# Substitutions in a minibinder against a Eubacterium phosphoesterase

The starting design is an 82-residue minibinder that lays its third strand alongside a strand of its target, a phosphoesterase from Eubacterium. All structures and binding outcomes here are computed predictions, not laboratory measurements.

Target sequence: MRIGVVSDSHGNSRTLKQAIDAMGPVAVIFHLGDYVSDGESIKRMVDIPVITLRGNMDIGYEEGEDFVKTQFGGKTIIACHGHEFGVKGSLNTLFYKAKSEGADIVLYGHTHMPLVEKEEGILFMNPGALTYSHPGVDKSYGVLTIEDDVVNGEIHSVK

Starting binder sequence: QERLELDVTSDPELQAALAEFRAARRRLRAERPGRRPPRALLRVFRRAGGELGFILSWRNDGTLEQVWVDTAEEAARELERR

Backbone model:
């Protein structure tokens, strides 16, 4: 089972489409916010489920979710944009939230920095951003793979 | 009052899966009279390999919660467990 993860596209619809095309077949796509309208636009590109989170720049929009908890194949995924958990400062608050929810996987954005790390058996993924924000950091998306009770995460650059 | 929203198409296989879901629900509700599951949305879709997938979604204190299962009976069990 492959899961697509994108975030922080900030109206860059060309790069968003590039990422969606490049990731190939996935069962679901998460757009982790900034902007909700970008995440909702994916629903017009694909026939698979799309889950859209609200970012810090999505105040006043009615679409998207502030926090999602999803179970796939015996794995619990939580997803958020991350701004309400202070992820630019540290992952501590989000980590404790993940433990309280029984999460196996945490998807977050906001920092524009791609990351795949395991902490106490919990896989954290930030797919990076689909807009420029940091010198030397490519635009990127993530792919999760859940097979035979094994969770892997990969970050892919977008040119 | 309980409510179930369905993402239904004209596909006969999807309609049959929905009928199986409803039948499983009726059986499970008879075992637990008075149980009121939360309002939920069921989406039934065809996977790339041609088999069916099921997504049950509901809200818990503003959080969207979902479970993805492989059969109509599993979907009914998840709904009635809530």
């Amino acid at each position: 089972m492959r899961i697509g993860v994108v975030s922080d596209s900030h109206g860059n619809s060309r790069t968003l489409k590039q990422a969606i095309d490049a990731m190939g077949p996935v069962a679901v796509i998460f757009h982790l916010g900034d902007y909700v309208s970008d995440g909702e636009s994916i629903k017009r590109m694909v026939d698979i489920p799309v889950i859209t989170l609200r970012g810090n720049m999505d105040i006043g929009y009615e679409e998207g979710e502030d926090f999602v908890k999803t179970q796939f194949g015996g794995k619990t995924i939580i997803a958020c944009h991350g701004h309400e958990f202070g992820v630019k400062g540290s992952l501590n608050t989000l980590f404790y939230k993940a433990k309280s929810e029984g999460a196996d996987i945490v998807l977050y954005g906001h920092t524009h920095m791609p990351l795949v790390e395991k902490e106490e058996g919990i896989l954290f993924m930030n797919p990076g951003a689909l807009t420029y924000s940091h010198p030397g950091v490519d635009k990127s998306y993530g792919v999760l793979t859940i097979e035979d009770d094994v969770v892997n995460g990969e970050i892919h650059s977008v040119k | 009052q309980e409510r179930l929203e369905l993402d239904v198409t004209s596909d006969p296989e999807l309609q049959a899966a929905l009928a199986e879901f409803r039948a499983a629900r009726r059986r499970l509700r008879a075992e637990r009279p008075g149980r009121r599951p939360p309002r939920a949305l069921l989406r039934v879709f065809r996977r790339a390999g041609g088999e069916l997938g099921f997504i049950l979604s509901w809200r818990n204190d503003g959080t969207l919660e979902q479970v993805w299962v492989d059969t109509a009976e599993e979907a009914a069990r998840e709904l009635e467990r809530r």

Binder Leu64, Gln66 and Trp68 form backbone hydrogen bonds along the target stretch from Phe67 to Gln71. The Trp68 side chain rests on a nonpolar patch of target Val28, Pro49 and Phe72, while binder Arg59 forms a salt bridge with target Glu65.

Each candidate below modifies the working design, the best binder so far, and is compared with it. Substitutions carry forward only when a candidate is adopted.

## Arginine 43 to tryptophan, tryptophan 68 to tyrosine

Binder Arg43 touches target Pro49, and Trp68 covers the nonpolar patch. The predicted effect of replacing both is negative. The candidate cannot be placed reliably on the target, so contacts cannot show which substitution is responsible.

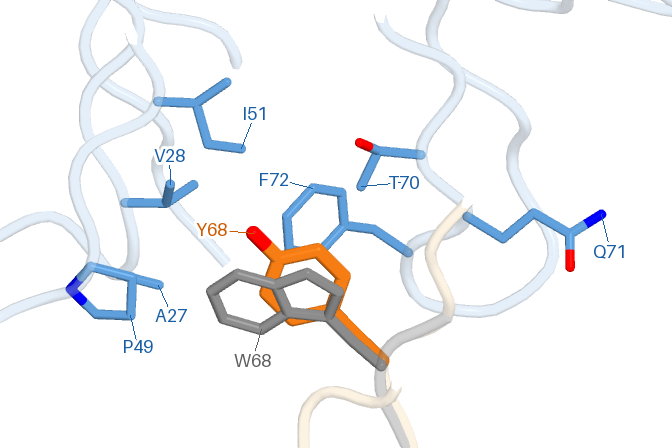
Tryptophan 68 (old, gray) to tyrosine (new, orange), overlaid on the earlier pose, with target Val28, Pro49 and Phe72 in blue. The close-ups each come from a single predicted structure, whose polar contacts are dashed; some don't hold up in repeat predictions, and the text doesn't count them.

## Alanine 48 to proline, tryptophan 68 to phenylalanine

Binder Ala48 sits in a loop without a lasting target contact, while Trp68 lies on the patch. This pair is expected to enhance affinity greatly, and the candidate becomes the working design.

Pro48 now meets target Pro25 and Val26, and Phe68 keeps the patch while adding target Thr70. Binder Ile55 loses its packing against target Pro49, and Leu64 its backbone bond to target Phe67. Proline may steady the loop and the smaller ring may fit better, but this candidate does not separate the two.

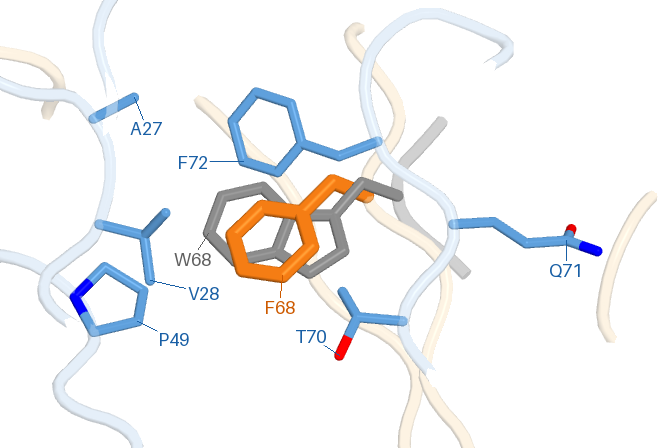
Tryptophan 68 to phenylalanine, beside target Val28, Pro49, Thr70 and Phe72.

## Phenylalanine 45 to tryptophan, glutamine 66 to leucine, phenylalanine 68 to leucine

Binder Phe45 touches target Pro49, Gln66 hydrogen-bonds to target Thr70, and Phe68 occupies the patch. Together the substitutions are expected to reduce affinity.

Trp45 adds target Ile48 and Leu66 adds target Phe72, but the Thr70 hydrogen bond disappears. Leu68 gives up target Val28, Pro49 and Thr70 while reaching Met1. These losses plausibly outweigh the new packing.

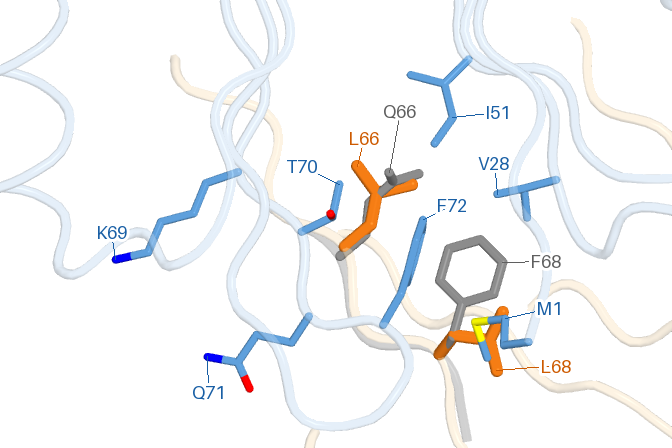
Glutamine 66 and phenylalanine 68 to leucine, near target Met1, Thr70 and Phe72.

## Glutamine 66 to asparagine

Binder Gln66 lies against target Ile51 and Thr70. Shortening it has a positive predicted effect, and Asn66 is adopted.

Asparagine loses Ile51 but keeps the hydrogen bond to Thr70 and the backbone bonds to target Lys69 and Gln71. A shorter amide may make the same bond while sacrificing less flexibility.

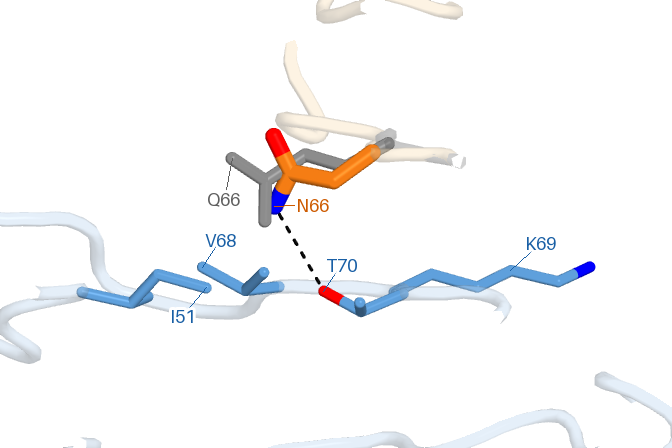
Glutamine 66 to asparagine, with target Ile51, Lys69 and Thr70.

## Leucine 28 to glycine, asparagine 66 to phenylalanine, phenylalanine 68 to proline

Binder Leu28, in the first helix, has no regular target partner, whereas Asn66 and Phe68 pair with the target strand. The predicted effect is strongly negative, and no dependable binding mode emerges. Proline lacks the backbone NH used in strand pairing, phenylalanine has no side-chain amide, and glycine can weaken a helix, so any could contribute.

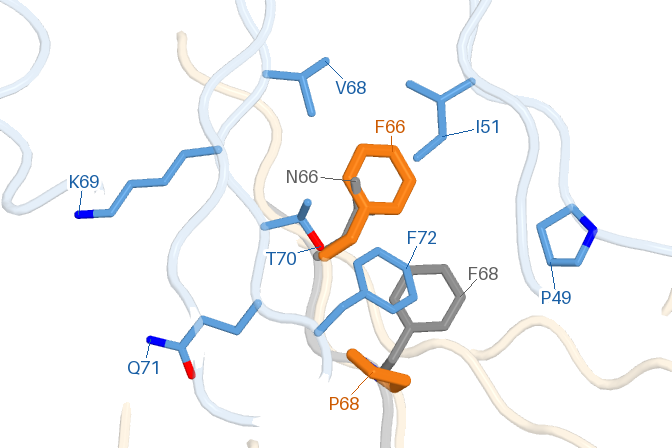
Asparagine 66 to phenylalanine and phenylalanine 68 to proline, along target Lys69 to Phe72.

## Arginine 59 to glutamate

Binder Arg59, on the second strand, pairs with target Glu65. Reversing its charge is expected to reduce affinity sharply and leaves the binder's placement uncertain. The likely cause is that attraction becomes repulsion between two carboxylates.

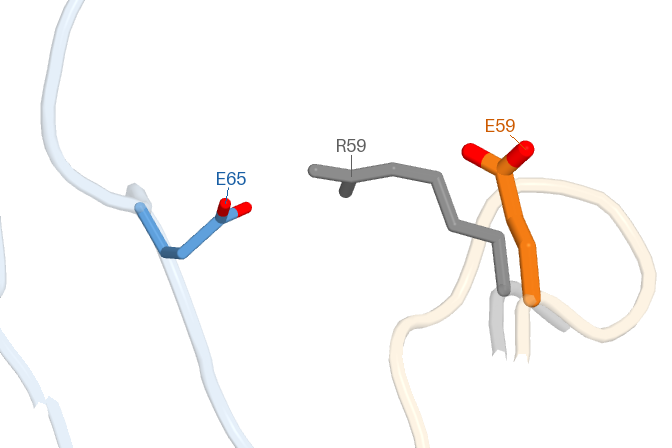
Arginine 59 to glutamate, overlaid on the earlier pose beside target Glu65.

## Alanine 40 to serine, isoleucine 55 to valine

Binder Ala40 is a loop residue without a persistent contact, and Ile55 only grazes target Pro49. The predicted effect is positive, so both substitutions join the working design.

Neither position changes its contacts, although binder Arg43 gains a hydrogen bond to the backbone of target Asp47. The benefit may be indirect.

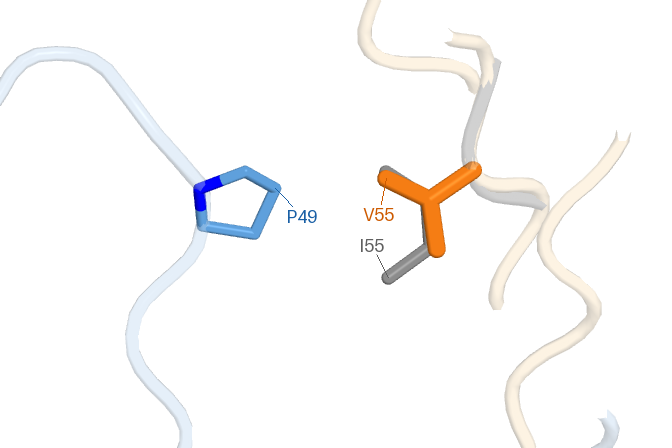
Isoleucine 55 to valine, near target Pro49.

## Arginine 43 to lysine, phenylalanine 45 to arginine, phenylalanine 68 to arginine

All three binder residues touch target Pro49, with Arg43 also reaching target Asp47 and Phe45 reaching target Ile48. A large reduction in affinity is expected, and no convincing complex is modelled. Placing charges where two rings met nonpolar surface is probably costly.

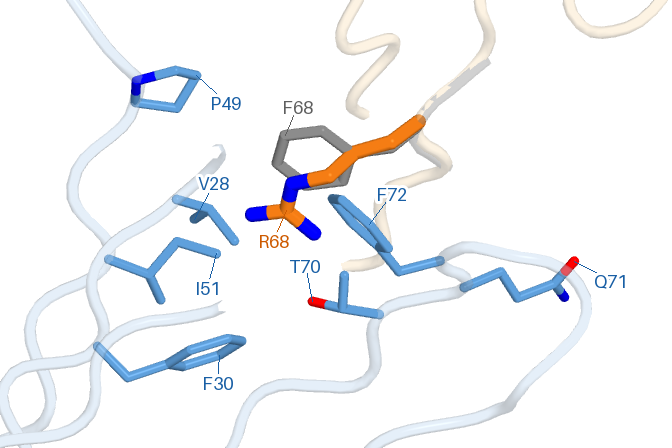
Phenylalanine 68 to arginine, overlaid on the earlier pose near target Val28, Pro49 and Phe72.

## Arginine 46 to asparagine, arginine 59 to glutamate

Binder Arg46 brushes target Ile48, and Arg59 supplies the salt bridge. The predicted effect is strongly negative, with no reliable placement. Glu59 is already unfavorable alone, so little can be inferred about Asn46.

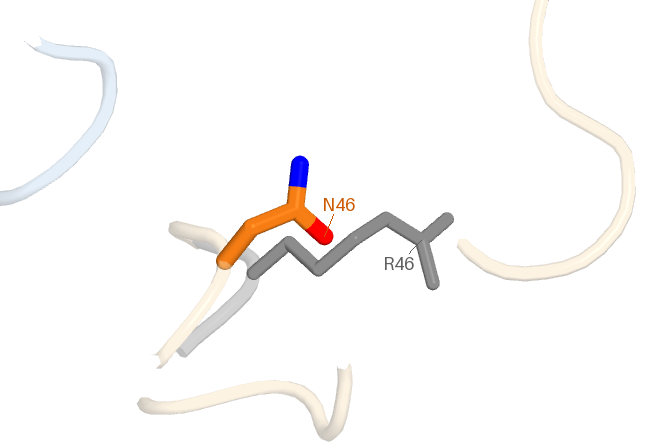
Arginine 46 to asparagine, overlaid on the earlier pose, with no target residue close enough to draw.

## Asparagine 66 to aspartate, phenylalanine 68 to asparagine

Binder Asn66 bonds to target Thr70, and Phe68 covers the patch. This pair is expected to reduce affinity greatly, and its position on the target is unresolved. A small polar side chain probably covers the patch poorly, and the new charge at 66 may add to the cost.

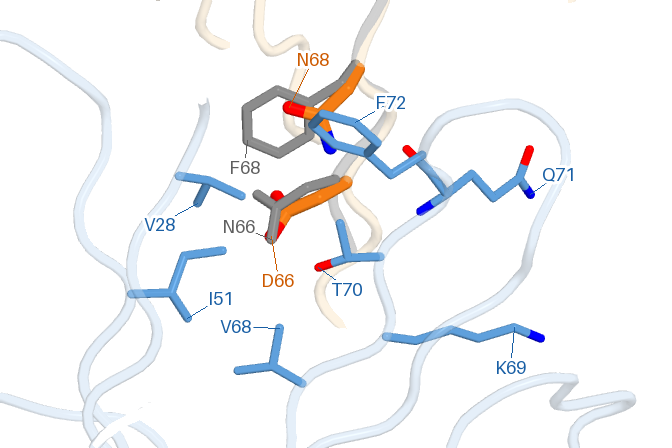
Asparagine 66 to aspartate and phenylalanine 68 to asparagine, overlaid on the earlier pose near target Val28, Thr70 and Phe72.

## Leucine 4 to valine, aspartate 7 to proline, arginine 46 to tyrosine

Binder loop residues Leu4 and Asp7 make no sustained target contact, and Arg46 skims target Ile48. This candidate is expected to enhance affinity and becomes the working design.

Tyr46 touches Ile48 just as lightly, and binder Arg43 loses its bond to target Asp47. The contacts do not explain the gain.

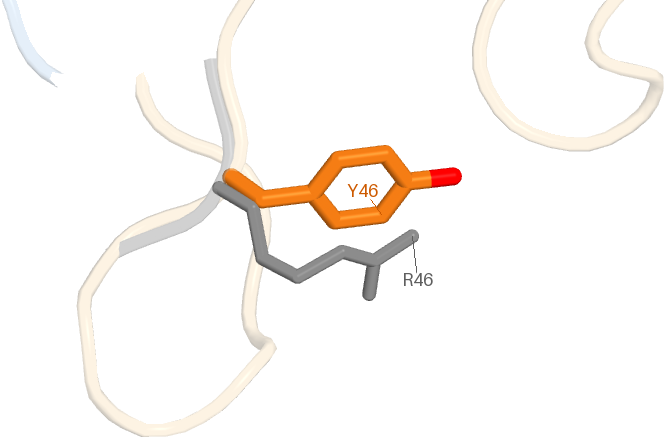
Arginine 46 to tyrosine, with no target residue near enough to appear.

## Asparagine 66 to leucine

Binder Asn66 both rests against target Thr70 and hydrogen-bonds to it. Leucine has a strongly negative predicted effect and yields no trustworthy complex. The two side chains are similar in size, which suggests that the polar amide matters here.

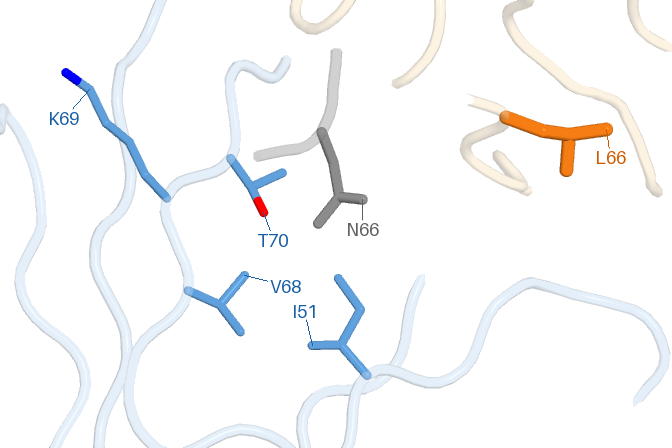
Asparagine 66 to leucine, overlaid on the earlier pose beside target Ile51 and Thr70.

## Asparagine 66 to glutamine, phenylalanine 68 to tryptophan

Binder Asn66 meets target Thr70, while Phe68 now spans the patch plus target Ile51 and Thr70. Restoring both starting residues is expected to reduce affinity substantially.

Gln66 keeps the same contacts, and Trp68 hydrogen-bonds to Thr70 but loses its packing there and against Ile51. The larger ring may sit less snugly.

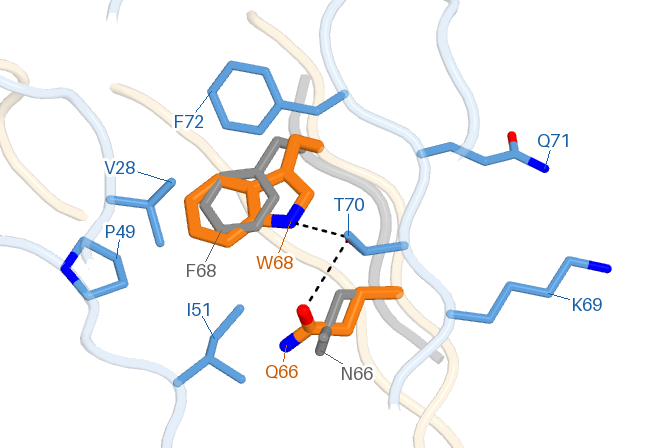
Asparagine 66 to glutamine and phenylalanine 68 to tryptophan, with target Ile51, Thr70 and Phe72.

## Proline 48 to methionine, threonine 63 to leucine, leucine 64 to glutamate

Binder Pro48 touches target Pro25 and Val26, Thr63 meets target Phe67, and Leu64 lies against target Glu65 and Val68. The predicted effect is large and negative.

Met48 loses Val26, Leu63 keeps Phe67, and Glu64 brings a like charge close to target Glu65. Repulsion and lost loop packing could both contribute.

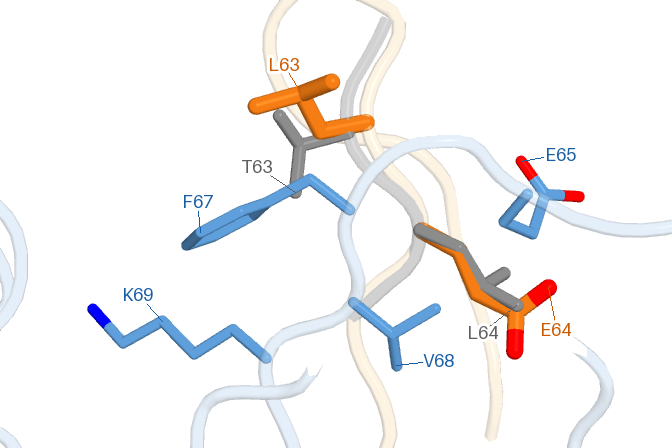
Threonine 63 to leucine and leucine 64 to glutamate, near target Glu65, Phe67 and Val68.

## Phenylalanine 68 to tryptophan

Binder Phe68 contacts the patch along with target Ile51 and Thr70. Tryptophan alone is expected to reduce affinity greatly.

Trp68 retains every partner except Ile51. This isolates a preference for phenylalanine, probably a matter of shape.

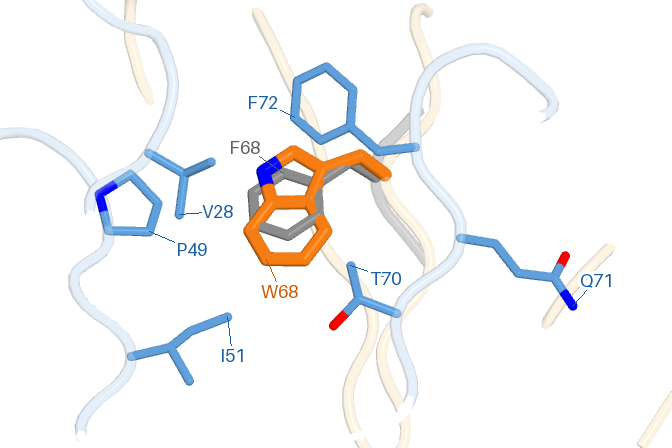
Phenylalanine 68 to tryptophan, among target Val28, Pro49, Ile51 and Phe72.

## Leucine 64 to glutamate, asparagine 66 to glutamine, phenylalanine 68 to arginine

These binder residues pair with the target strand, their side chains meeting target Val68, Thr70 and the patch, respectively. A steep reduction in affinity is predicted, with no clear binding mode. Two charges at formerly nonpolar positions are a plausible cause.

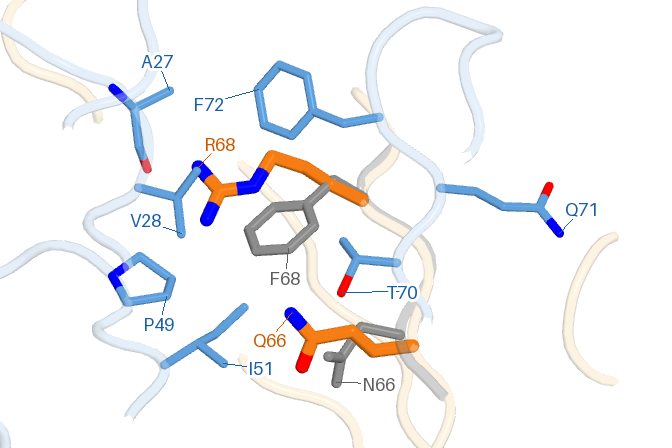
Asparagine 66 to glutamine and phenylalanine 68 to arginine, overlaid on the earlier pose near target Val28, Thr70 and Phe72.

## Glutamate 20 to alanine, phenylalanine 45 to tryptophan, phenylalanine 68 to proline

Binder Glu20, in the first helix, lacks a consistent contact, while Phe45 and Phe68 both touch target Pro49. The predicted effect is strongly negative, and the placement is doubtful. Pro68 may again disrupt strand pairing, though it is never tested alone.

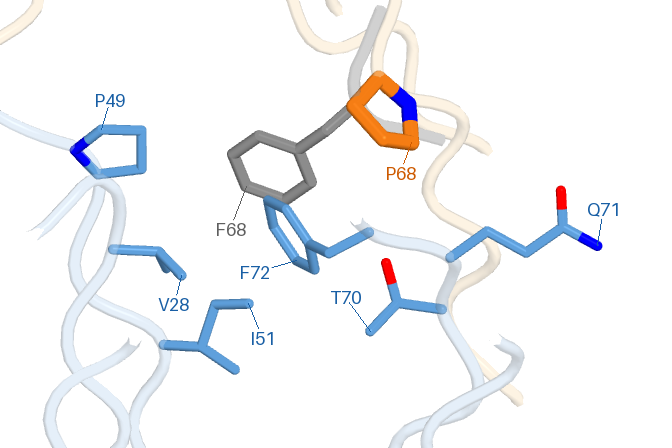
Phenylalanine 68 to proline, beside target Pro49, Gln71 and Phe72.

## Tyrosine 46 to alanine, proline 48 to alanine, phenylalanine 68 to tryptophan

Binder Tyr46 grazes target Ile48, Pro48 meets target Pro25 and Val26, and Phe68 covers the patch. The candidate is expected to reduce affinity sharply and cannot be positioned with certainty. Trp68 alone could account for the drop, leaving the alanines' share unknown.

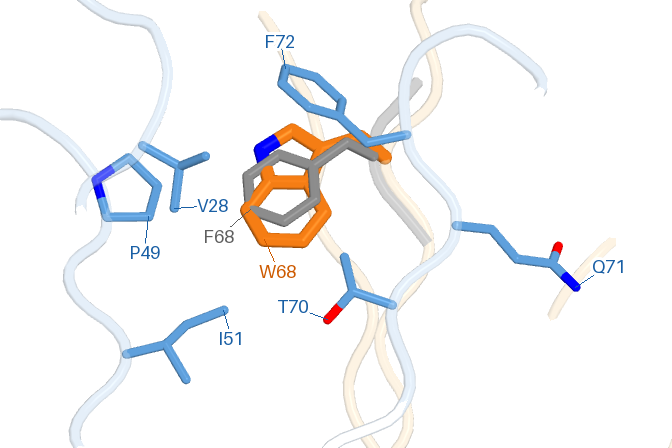
Phenylalanine 68 to tryptophan, near target Val28, Pro49 and Thr70.

## What the predictions favor

The best design overall is the one formed by leucine 4 to valine, aspartate 7 to proline and arginine 46 to tyrosine, added to Ser40, Pro48, Val55, Asn66 and Phe68. Its predicted affinity is greatly enhanced over the start, and its interface is modelled with confidence.

Final binder sequence: QERVELPVTSDPELQAALAEFRAARRRLRAERPGRRPPRSLLRVFYRPGGELGFVLSWRNDGTLENVFVDTAEEAARELERR

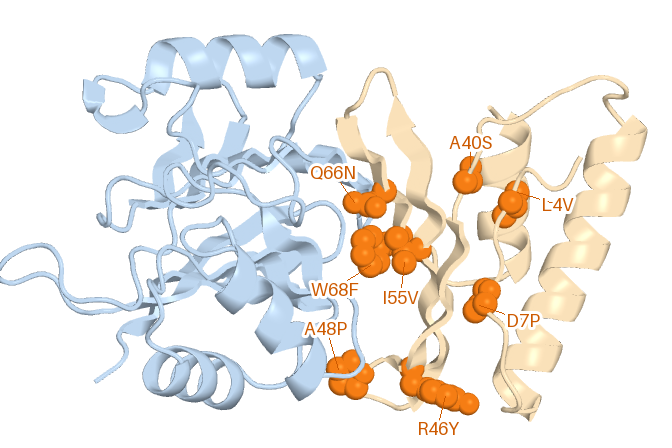
The final complex, with the target pale blue, the binder pale orange and side chains that differ from the start as orange spheres.

The predictions favor a binder strand whose positions 64, 66 and 68 make backbone bonds to target Lys69 and Gln71. Single substitutions give the clearest preferences: phenylalanine at 68 for the nonpolar patch, a short amide at 66 for target Thr70, and arginine over glutamate at 59, opposite target Glu65. Combined substitutions also suggest keeping nonpolar Phe45, Pro48 and Leu64 in the binder.

They disfavor negative charge near target Glu65, leucine at 66 and tryptophan at 68. With less certainty about individual causes, they also argue against proline in the pairing strand and charged or polar side chains on the nonpolar patch.